# Design review: a minibinder against a 2Fe-2S ferredoxin

The target is a 2Fe-2S ferredoxin from Gammaproteobacteria.

Target sequence: MPKITVLPHPLLCPEGAQFETHPGANLLACLLQQGIAIEHACEFQGACGTCHVYLRKGYDSVTLPASAEEEVLDHVWGLETDSRLSCNVQVGQQDLTIEIPRYSRNQ

Starting binder sequence: GSEIDEYIEYLKENRPEYFSEEMLREAKKFLKEAKRKGYSAEEAKKTLRNIVRKYPIPPHHRLPALLHLKLFYRKLQNQ

Folding the sequences together gives this model.
């Protein structure tokens, strides 16, 4: 069963988290089920960037981003090369390590 | 060497899983043209996407490859 490691985030999961899930699971749903209250303003629709995460490990094992996701990602704060919208990610067969962006007005 | 030349060489050495030499040669040529003509990062994105998708790389690497080039160009414009 794939293991999800969430790196420490000072507000949402200060000590990080680690849990097992199944292939095909929606990543945002997994995080919410663990009590990690990541923002998700569009309710899994993938139309906003509030569920933005970084896939630090396992990037190649999850569902491919569609062009609609690419367009939304262009407008997120803190965009990095391994950015994905967690609501658009289905867990594959490999373990994942994710980091949740820290909000900053100074960007 | 220009900043574009240095960055392309960096990618060739440090991100070979994302970029072939031919892709990087084409990207370098376009980035220099984009800078000279003053394209925004959004204007350059279409061409950069086409360049990345033109060459045979794993599908999971297409978005990261595009973002490497696009974020570099955006940073270059903000100097």
């Amino acid at each position: 069963m794939p293991k999800i490691t969430v790196l420490p985030h000072p507000l949402l999961c200060p000590e990080g988290a680690q849990f097992e899930t199944h292939p095909g699971a929606n990543l945002l749903a997994c995080l919410l089920q663990q009590g990690i209250a990541i923002e998700h303003a569009c309710e899994f629709q993938g139309a906003c960037g509030t569920c933005h995460v970084y896939l630090r490990k396992g990037y190649d094992s999850v569902t491919l981003p569609a062009s609609a996701e690419e367009e939304v990602l262009d407008h997120v704060w803190g965009l990095e090369t391994d950015s994905r919208l967690s609501c658009n990610v289905q867990v594959g067969q490999q373990d994942l390590t994710i980091e949740i962006p820290r909000y900053s007005r100074n960007q | 060497g220009s900043e574009i030349d240095e960055y392309i060489e960096y990618l060739k050495e440090n991100r070979p899983e994302y970029f072939s030499e031919e892709m990087l040669r084409e990207a370098k040529k376009f980035l220099k043209e984009a800078k000279r003509k003053g394209y925004s990062a959004e204007e350059a994105k279409k061409t950069l996407r086409n360049i990345v998708r033109k060459y045979p790389i794993p599908p999971h690497h297409r978005l990261p490859a595009l973002l490497h080039l696009k974020l570099f160009y955006r940073k270059l414009q903000n100097q």

All structures here, and all gains, losses and ties in binding, are computed estimates rather than measurements.

## Helix 4 at the target's L79 loop, helix 3 at its acidic helix

Mutant L71S versus the starting design, which is the current lead: binding is predicted to be far worse. The binder's L71, on helix 4, rests against L79 and E80 in a target loop. With serine, the binder has no reliable placement on the target, probably because so short and polar a side chain cannot supply that packing.

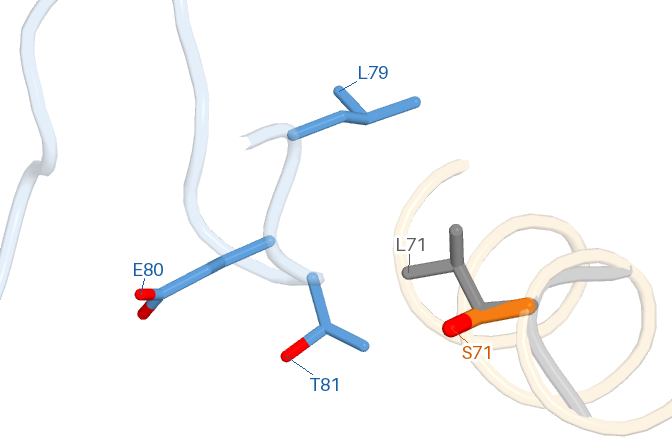
L71S laid onto the earlier design's pose, with the old side chain gray, the new one orange, and target L79, E80 and T81 blue. The close-ups each come from a single predicted structure, whose polar contacts are dashed; the discussion ignores those that don't recur across predictions.

If L71K is introduced instead, binding is expected to weaken sharply. Lysine is long enough to reach target L79 and E80, and could in principle pair with the glutamate, yet no convincing complex forms. A flexible, charged chain appears to be a poor substitute for leucine's compact hydrocarbon.

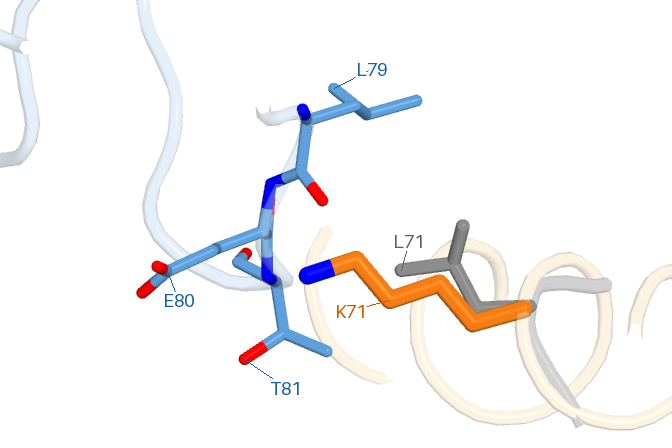
L71K laid onto the earlier design's pose, beside target L79, E80 and T81.

With R49I, predicted binding comes out much weaker than for the current lead. The binder's R49, on helix 3, forms salt bridges with E70 and E71 on an acidic target helix. Isoleucine has neither the charge nor the reach for these, which may be why the mutant's binding mode is uncertain.

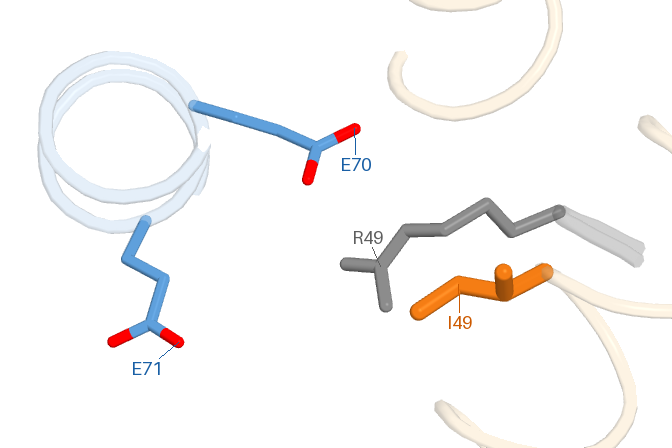
R49I, shown with target E70 and E71.

Mutant Q77M versus the current lead: predicted binding is better, and the edit is carried forward. Near the end of binder helix 4, neither glutamine nor methionine keeps a steady hold on the target. Elsewhere, the salt bridges from binder R49 to target E71 and from binder R53 to target E70 disappear. The contacts do not explain this gain.

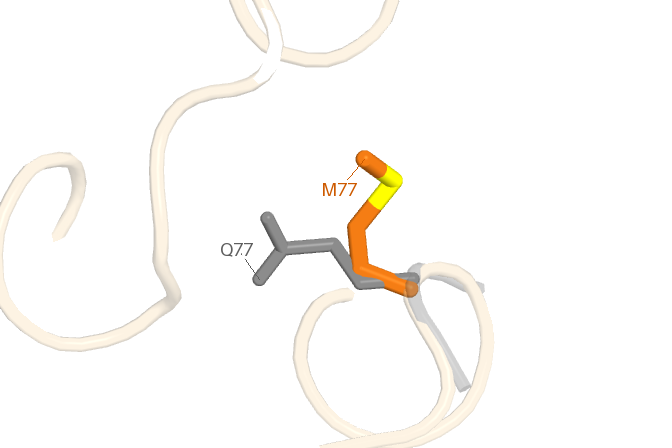
Q77M, with no target residue near enough to be drawn.

If L67N is introduced into the new lead, binding is predicted to weaken. The binder's L67 lies against target L79 and T81, whereas asparagine keeps only the contact with T81. Its shorter, polar side chain is presumably a poorer partner for the target's leucine.

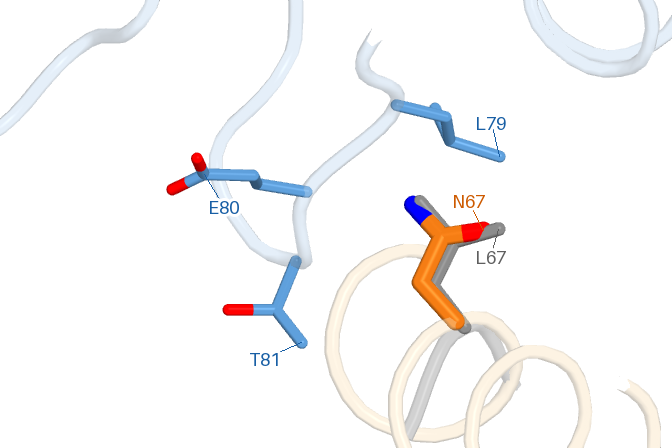
L67N, shown with target L79, E80 and T81.

## Helix 3 around target D74

With A41F, modelled binding comes out stronger than for the current lead. The binder's alanine has no lasting contact with the target, while phenylalanine reaches target D74. Binder R74 also gains a hydrogen bond to that residue's backbone, although binder K45 stops packing against it and binder L63 loses its packing with target E70. The ring may help by covering more of the target's helix. The lead now carries Q77M+A41F.

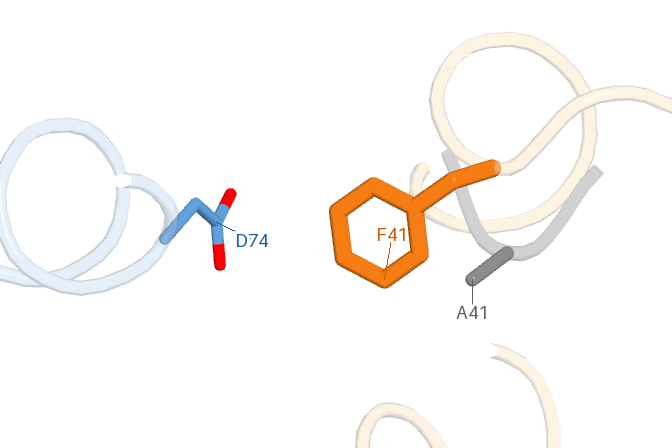
A41F, shown with target D74.

Mutant K45F versus the current lead: computed binding is worse. The binder's K45 forms salt bridges with target E71 and D74, which phenylalanine trades for packing against D74. Binder F41 loses its own contact there, while binder R53 regains its bridge to target E70. A second ring seems to compete with the first while giving up useful charge.

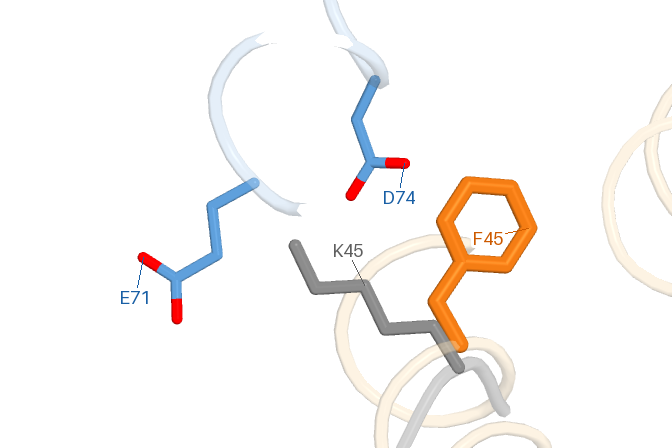
K45F, shown with target E71 and D74.

## The nonpolar face of helix 4

If L63R is introduced, binding is expected to fall steeply. In the current lead, the binder's L63 sits against the ring of target P65. The arginine mutant cannot be placed with confidence, suggesting that this spot has little tolerance for a long, charged side chain, which is costly to remove from water.

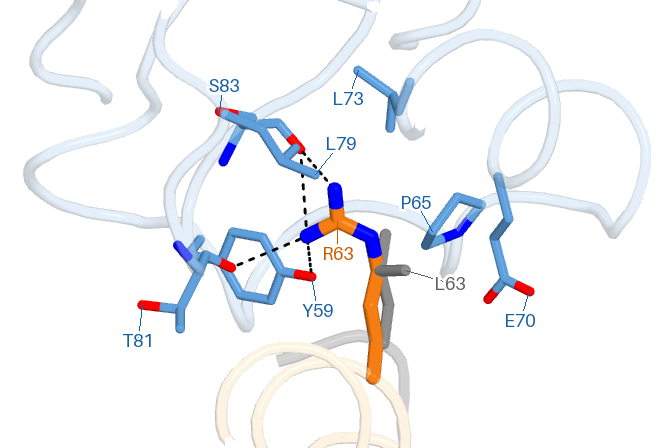
L63R, shown with target Y59, P65, E70, L73, L79, T81 and S83.

With L71F, predicted binding comes out far weaker than for the current lead. Leucine's packing against target L79 and E80 gives way to a complex with no dependable arrangement. Phenylalanine is amply hydrophobic, so size and shape probably matter too at binder position 71, where a broad, rigid ring may not fit.

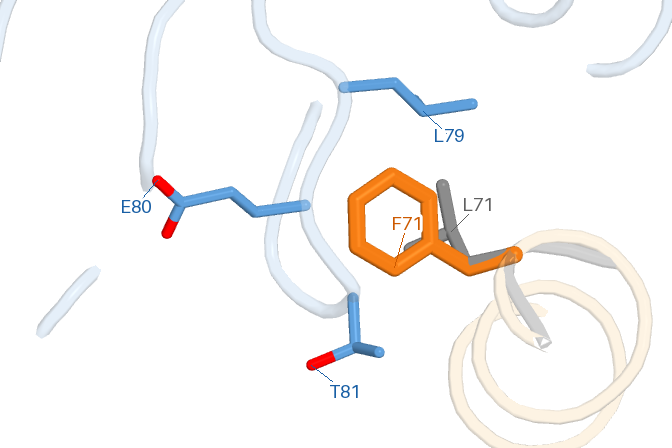
L71F laid onto the earlier design's pose, beside target L79, E80 and T81.

## Side chains facing the target's acidic residues

Mutant R49A versus the current lead: predicted binding is far worse. The binder's arginine still bridges to target E70 in the lead, and alanine makes no stable contact in its place. Binder R53 picks up a bridge to E70, apparently without compensating. Together with R49I, this points to a need for a long, positive side chain at this particular position.

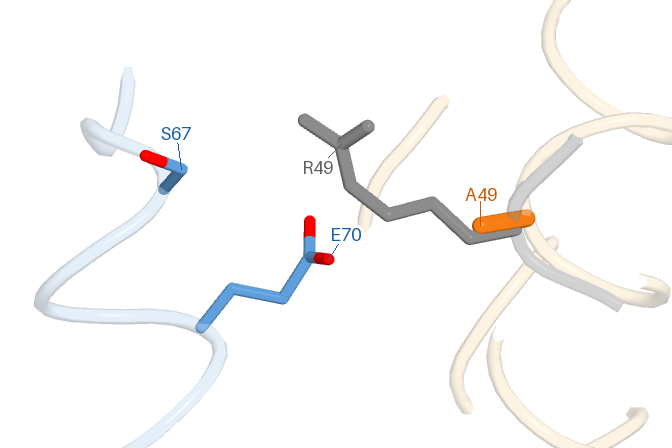
R49A, shown with target S67 and E70.

If E42K is introduced, binding is expected to stay about the same. The binder's E42 only grazes target H75, and lysine finds no steady partner. Reversing a negative charge near an acidic surface can help, but this position seems too peripheral to benefit. The lead keeps E42.

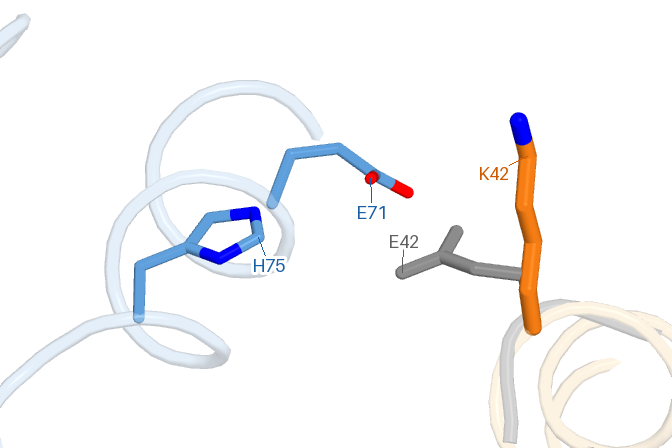
E42K, shown with target E71 and H75.

With H60K, computed binding comes out much weaker than for the current lead. The binder's H60, early in helix 4, hydrogen-bonds to the backbone of target D60 and V62 and nestles against target D60 and L64. Lysine leaves the binder without a well-defined position. Its charge might suit the aspartate, but it probably cannot reproduce the ring's combination of flat packing and directed hydrogen bonds.

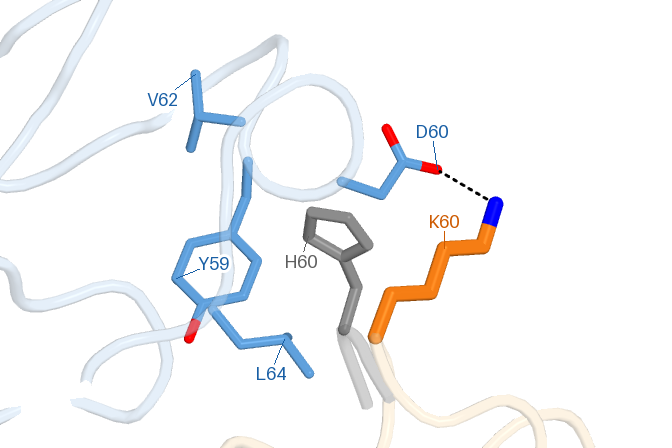
H60K, shown with target Y59, D60, V62 and L64.

## The middle of helix 4 and the surface beneath it

Mutant L66Y versus the current lead: modelled binding is far worse. The binder's L66 merely brushes target E70, yet tyrosine yields no credible bound arrangement. So light a contact does not account for the loss, though the larger ring might crowd the interface or disturb the binder's own fold.

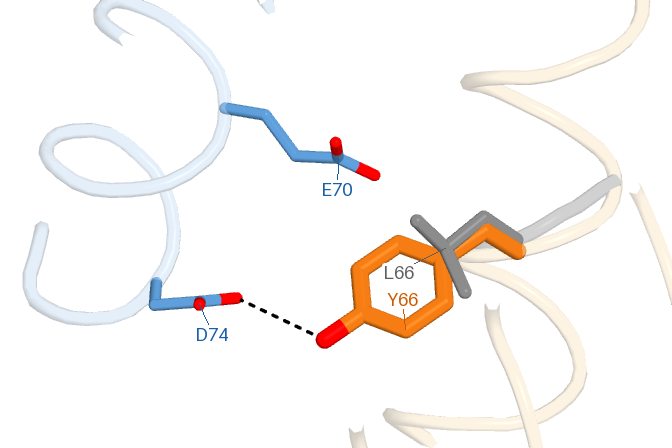
L66Y, shown with target E70 and D74.

If L71I is introduced, binding is predicted to improve. Isoleucine lies against target L79 and E80 just as leucine does, so the partners alone do not explain the gain. It keeps leucine's size and nonpolar character, a combination that serine, lysine and phenylalanine lack, and its different branching may fit the loop more closely. The lead becomes Q77M+A41F+L71I.

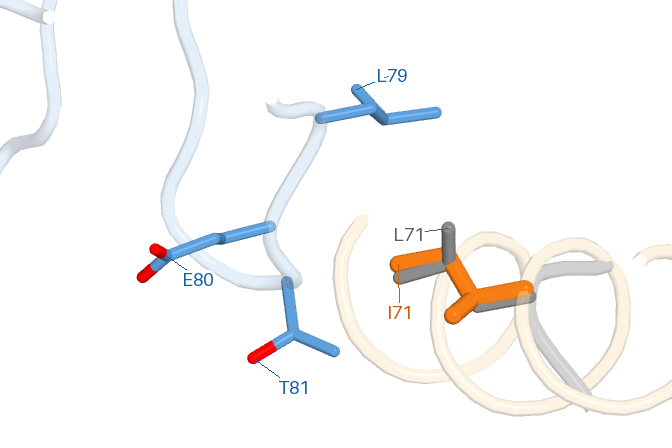
L71I, shown with target L79, E80 and T81.

With L67S, predicted binding comes out far weaker than for the current lead. The binder's leucine spans target L79 and T81, and with serine no trustworthy complex emerges. Asparagine, tried on an earlier lead, at least kept the T81 contact. Serine is smaller still and likely removes too much of the surface that meets this loop.

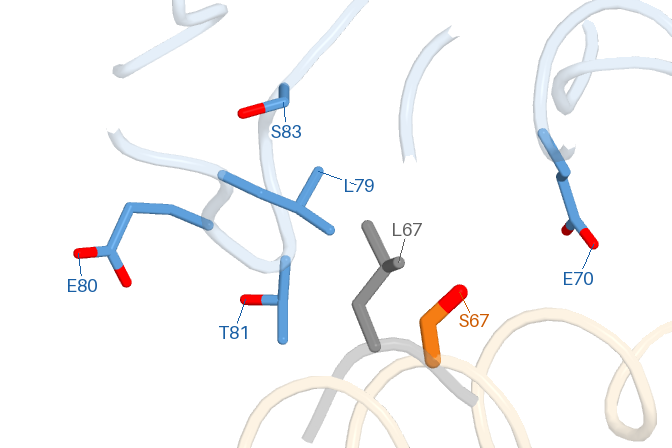
L67S, shown with target E70, L79, E80, T81 and S83.

Mutant L66Y versus the current lead, which now includes I71: binding is again predicted to be far worse. Binder L66 still makes only glancing contact with target E70, and tyrosine again leaves the placement unresolved. The cause remains unclear, but the penalty holds with either leucine or isoleucine at binder position 71.

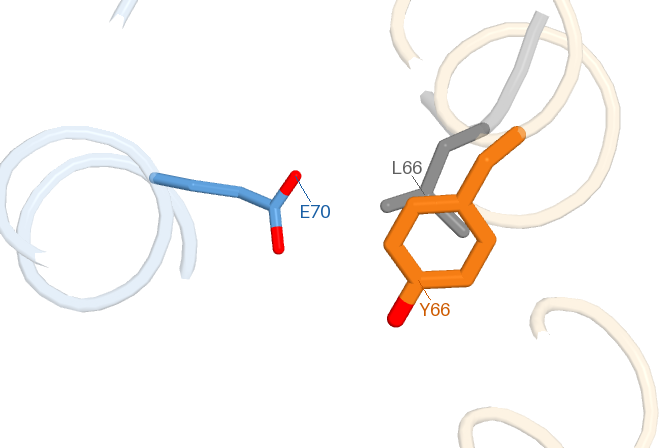
L66Y, shown with target E70.

If P64V is introduced, binding is expected to weaken greatly. The binder's P64 rests on target Y59, and the valine mutant has no reliable binding mode. Although proline is often unwelcome in a helix, its ring pairs well with aromatic side chains. Here it may also shape helix 4 so that neighboring residues meet the target.

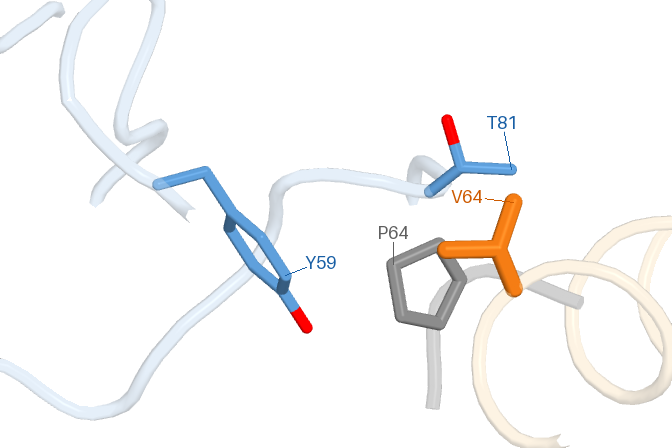
P64V, shown with target Y59 and T81.

With I71V, modelled binding comes out much weaker than for the current lead. Isoleucine reaches target L79 and E80, while valine, with the same branching and one carbon fewer, gives no convincing complex. Taken with the other mutants at binder position 71, this suggests a narrow preference for an aliphatic side chain the size of leucine or isoleucine.

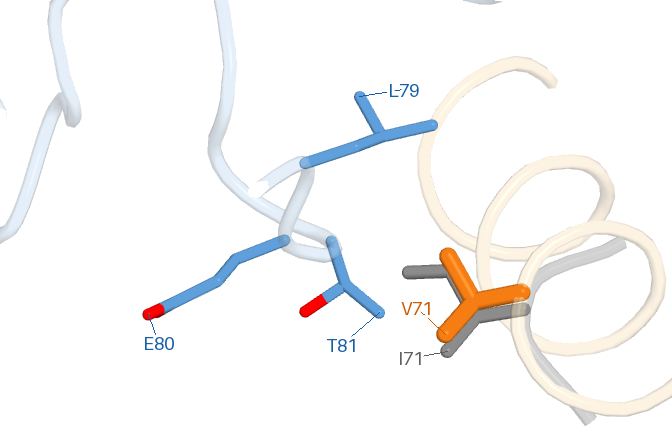
I71V, shown with target L79, E80 and T81.

Mutant L67V versus the current lead: predicted binding is worse, so L67 stays. Valine keeps leucine's contacts with target L79 and T81, but binder I71, a helical turn away, loses touch with L79. The shorter side chain may change how helix 4 sits on the loop. As with asparagine and serine, leucine's reach seems to be missed.

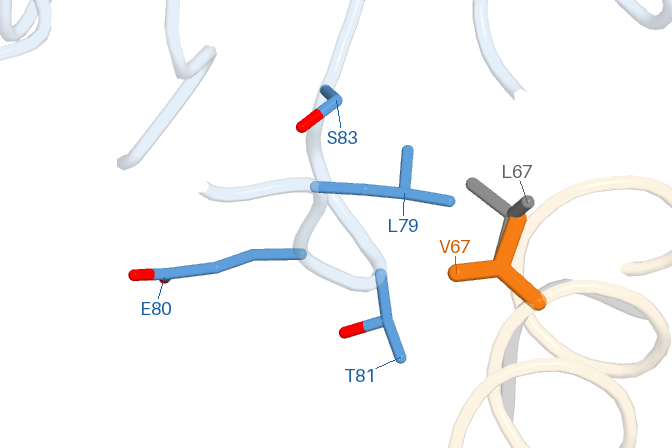
L67V, shown with target L79, E80, T81 and S83.

## The interface as a whole

The best design overall is Q77M+A41F+L71I. It is predicted to bind far better than the starting design, and its interface is modelled with confidence.

Final binder sequence: GSEIDEYIEYLKENRPEYFSEEMLREAKKFLKEAKRKGYSFEEAKKTLRNIVRKYPIPPHHRLPALLHLKIFYRKLMNQ

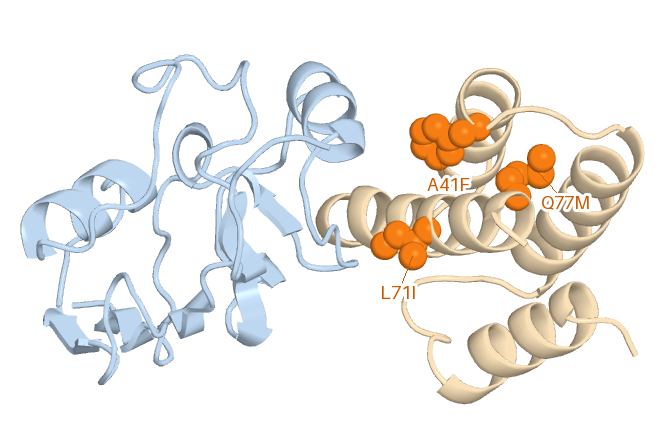
The final complex, with the target pale blue, the binder pale orange, and side chains that differ from the start as orange spheres.

The predictions favor a binder whose helix 4 fits closely against the target's loops. Target L79, E80 and T81 are best served by leucine at binder position 67 and isoleucine at 71, with leucine the runner-up there. Binder L63 belongs against target P65, binder P64 against target Y59, and binder H60 at the backbone of target D60 and V62. Binder P59, H61, H68, K70 and R74 also contact the target, but their preferences are untested.

Along the target's acidic helix, the predictions favor long, positive side chains: binder R49 for target E70, and binder K45 for target E71 and D74. Phenylalanine at binder position 41 adds packing on target D74. Binder M77 is favored too, though no contact explains why.

The predictions argue against shortening binder positions 67 and 71 or making them polar, placing bulky rings at 45, 66 or 71, putting long, charged side chains at 60 or 63, and giving up R49 or P64. Positive charge appears useful where it forms a specific salt bridge, and adding it at binder position 42 brings no predicted gain.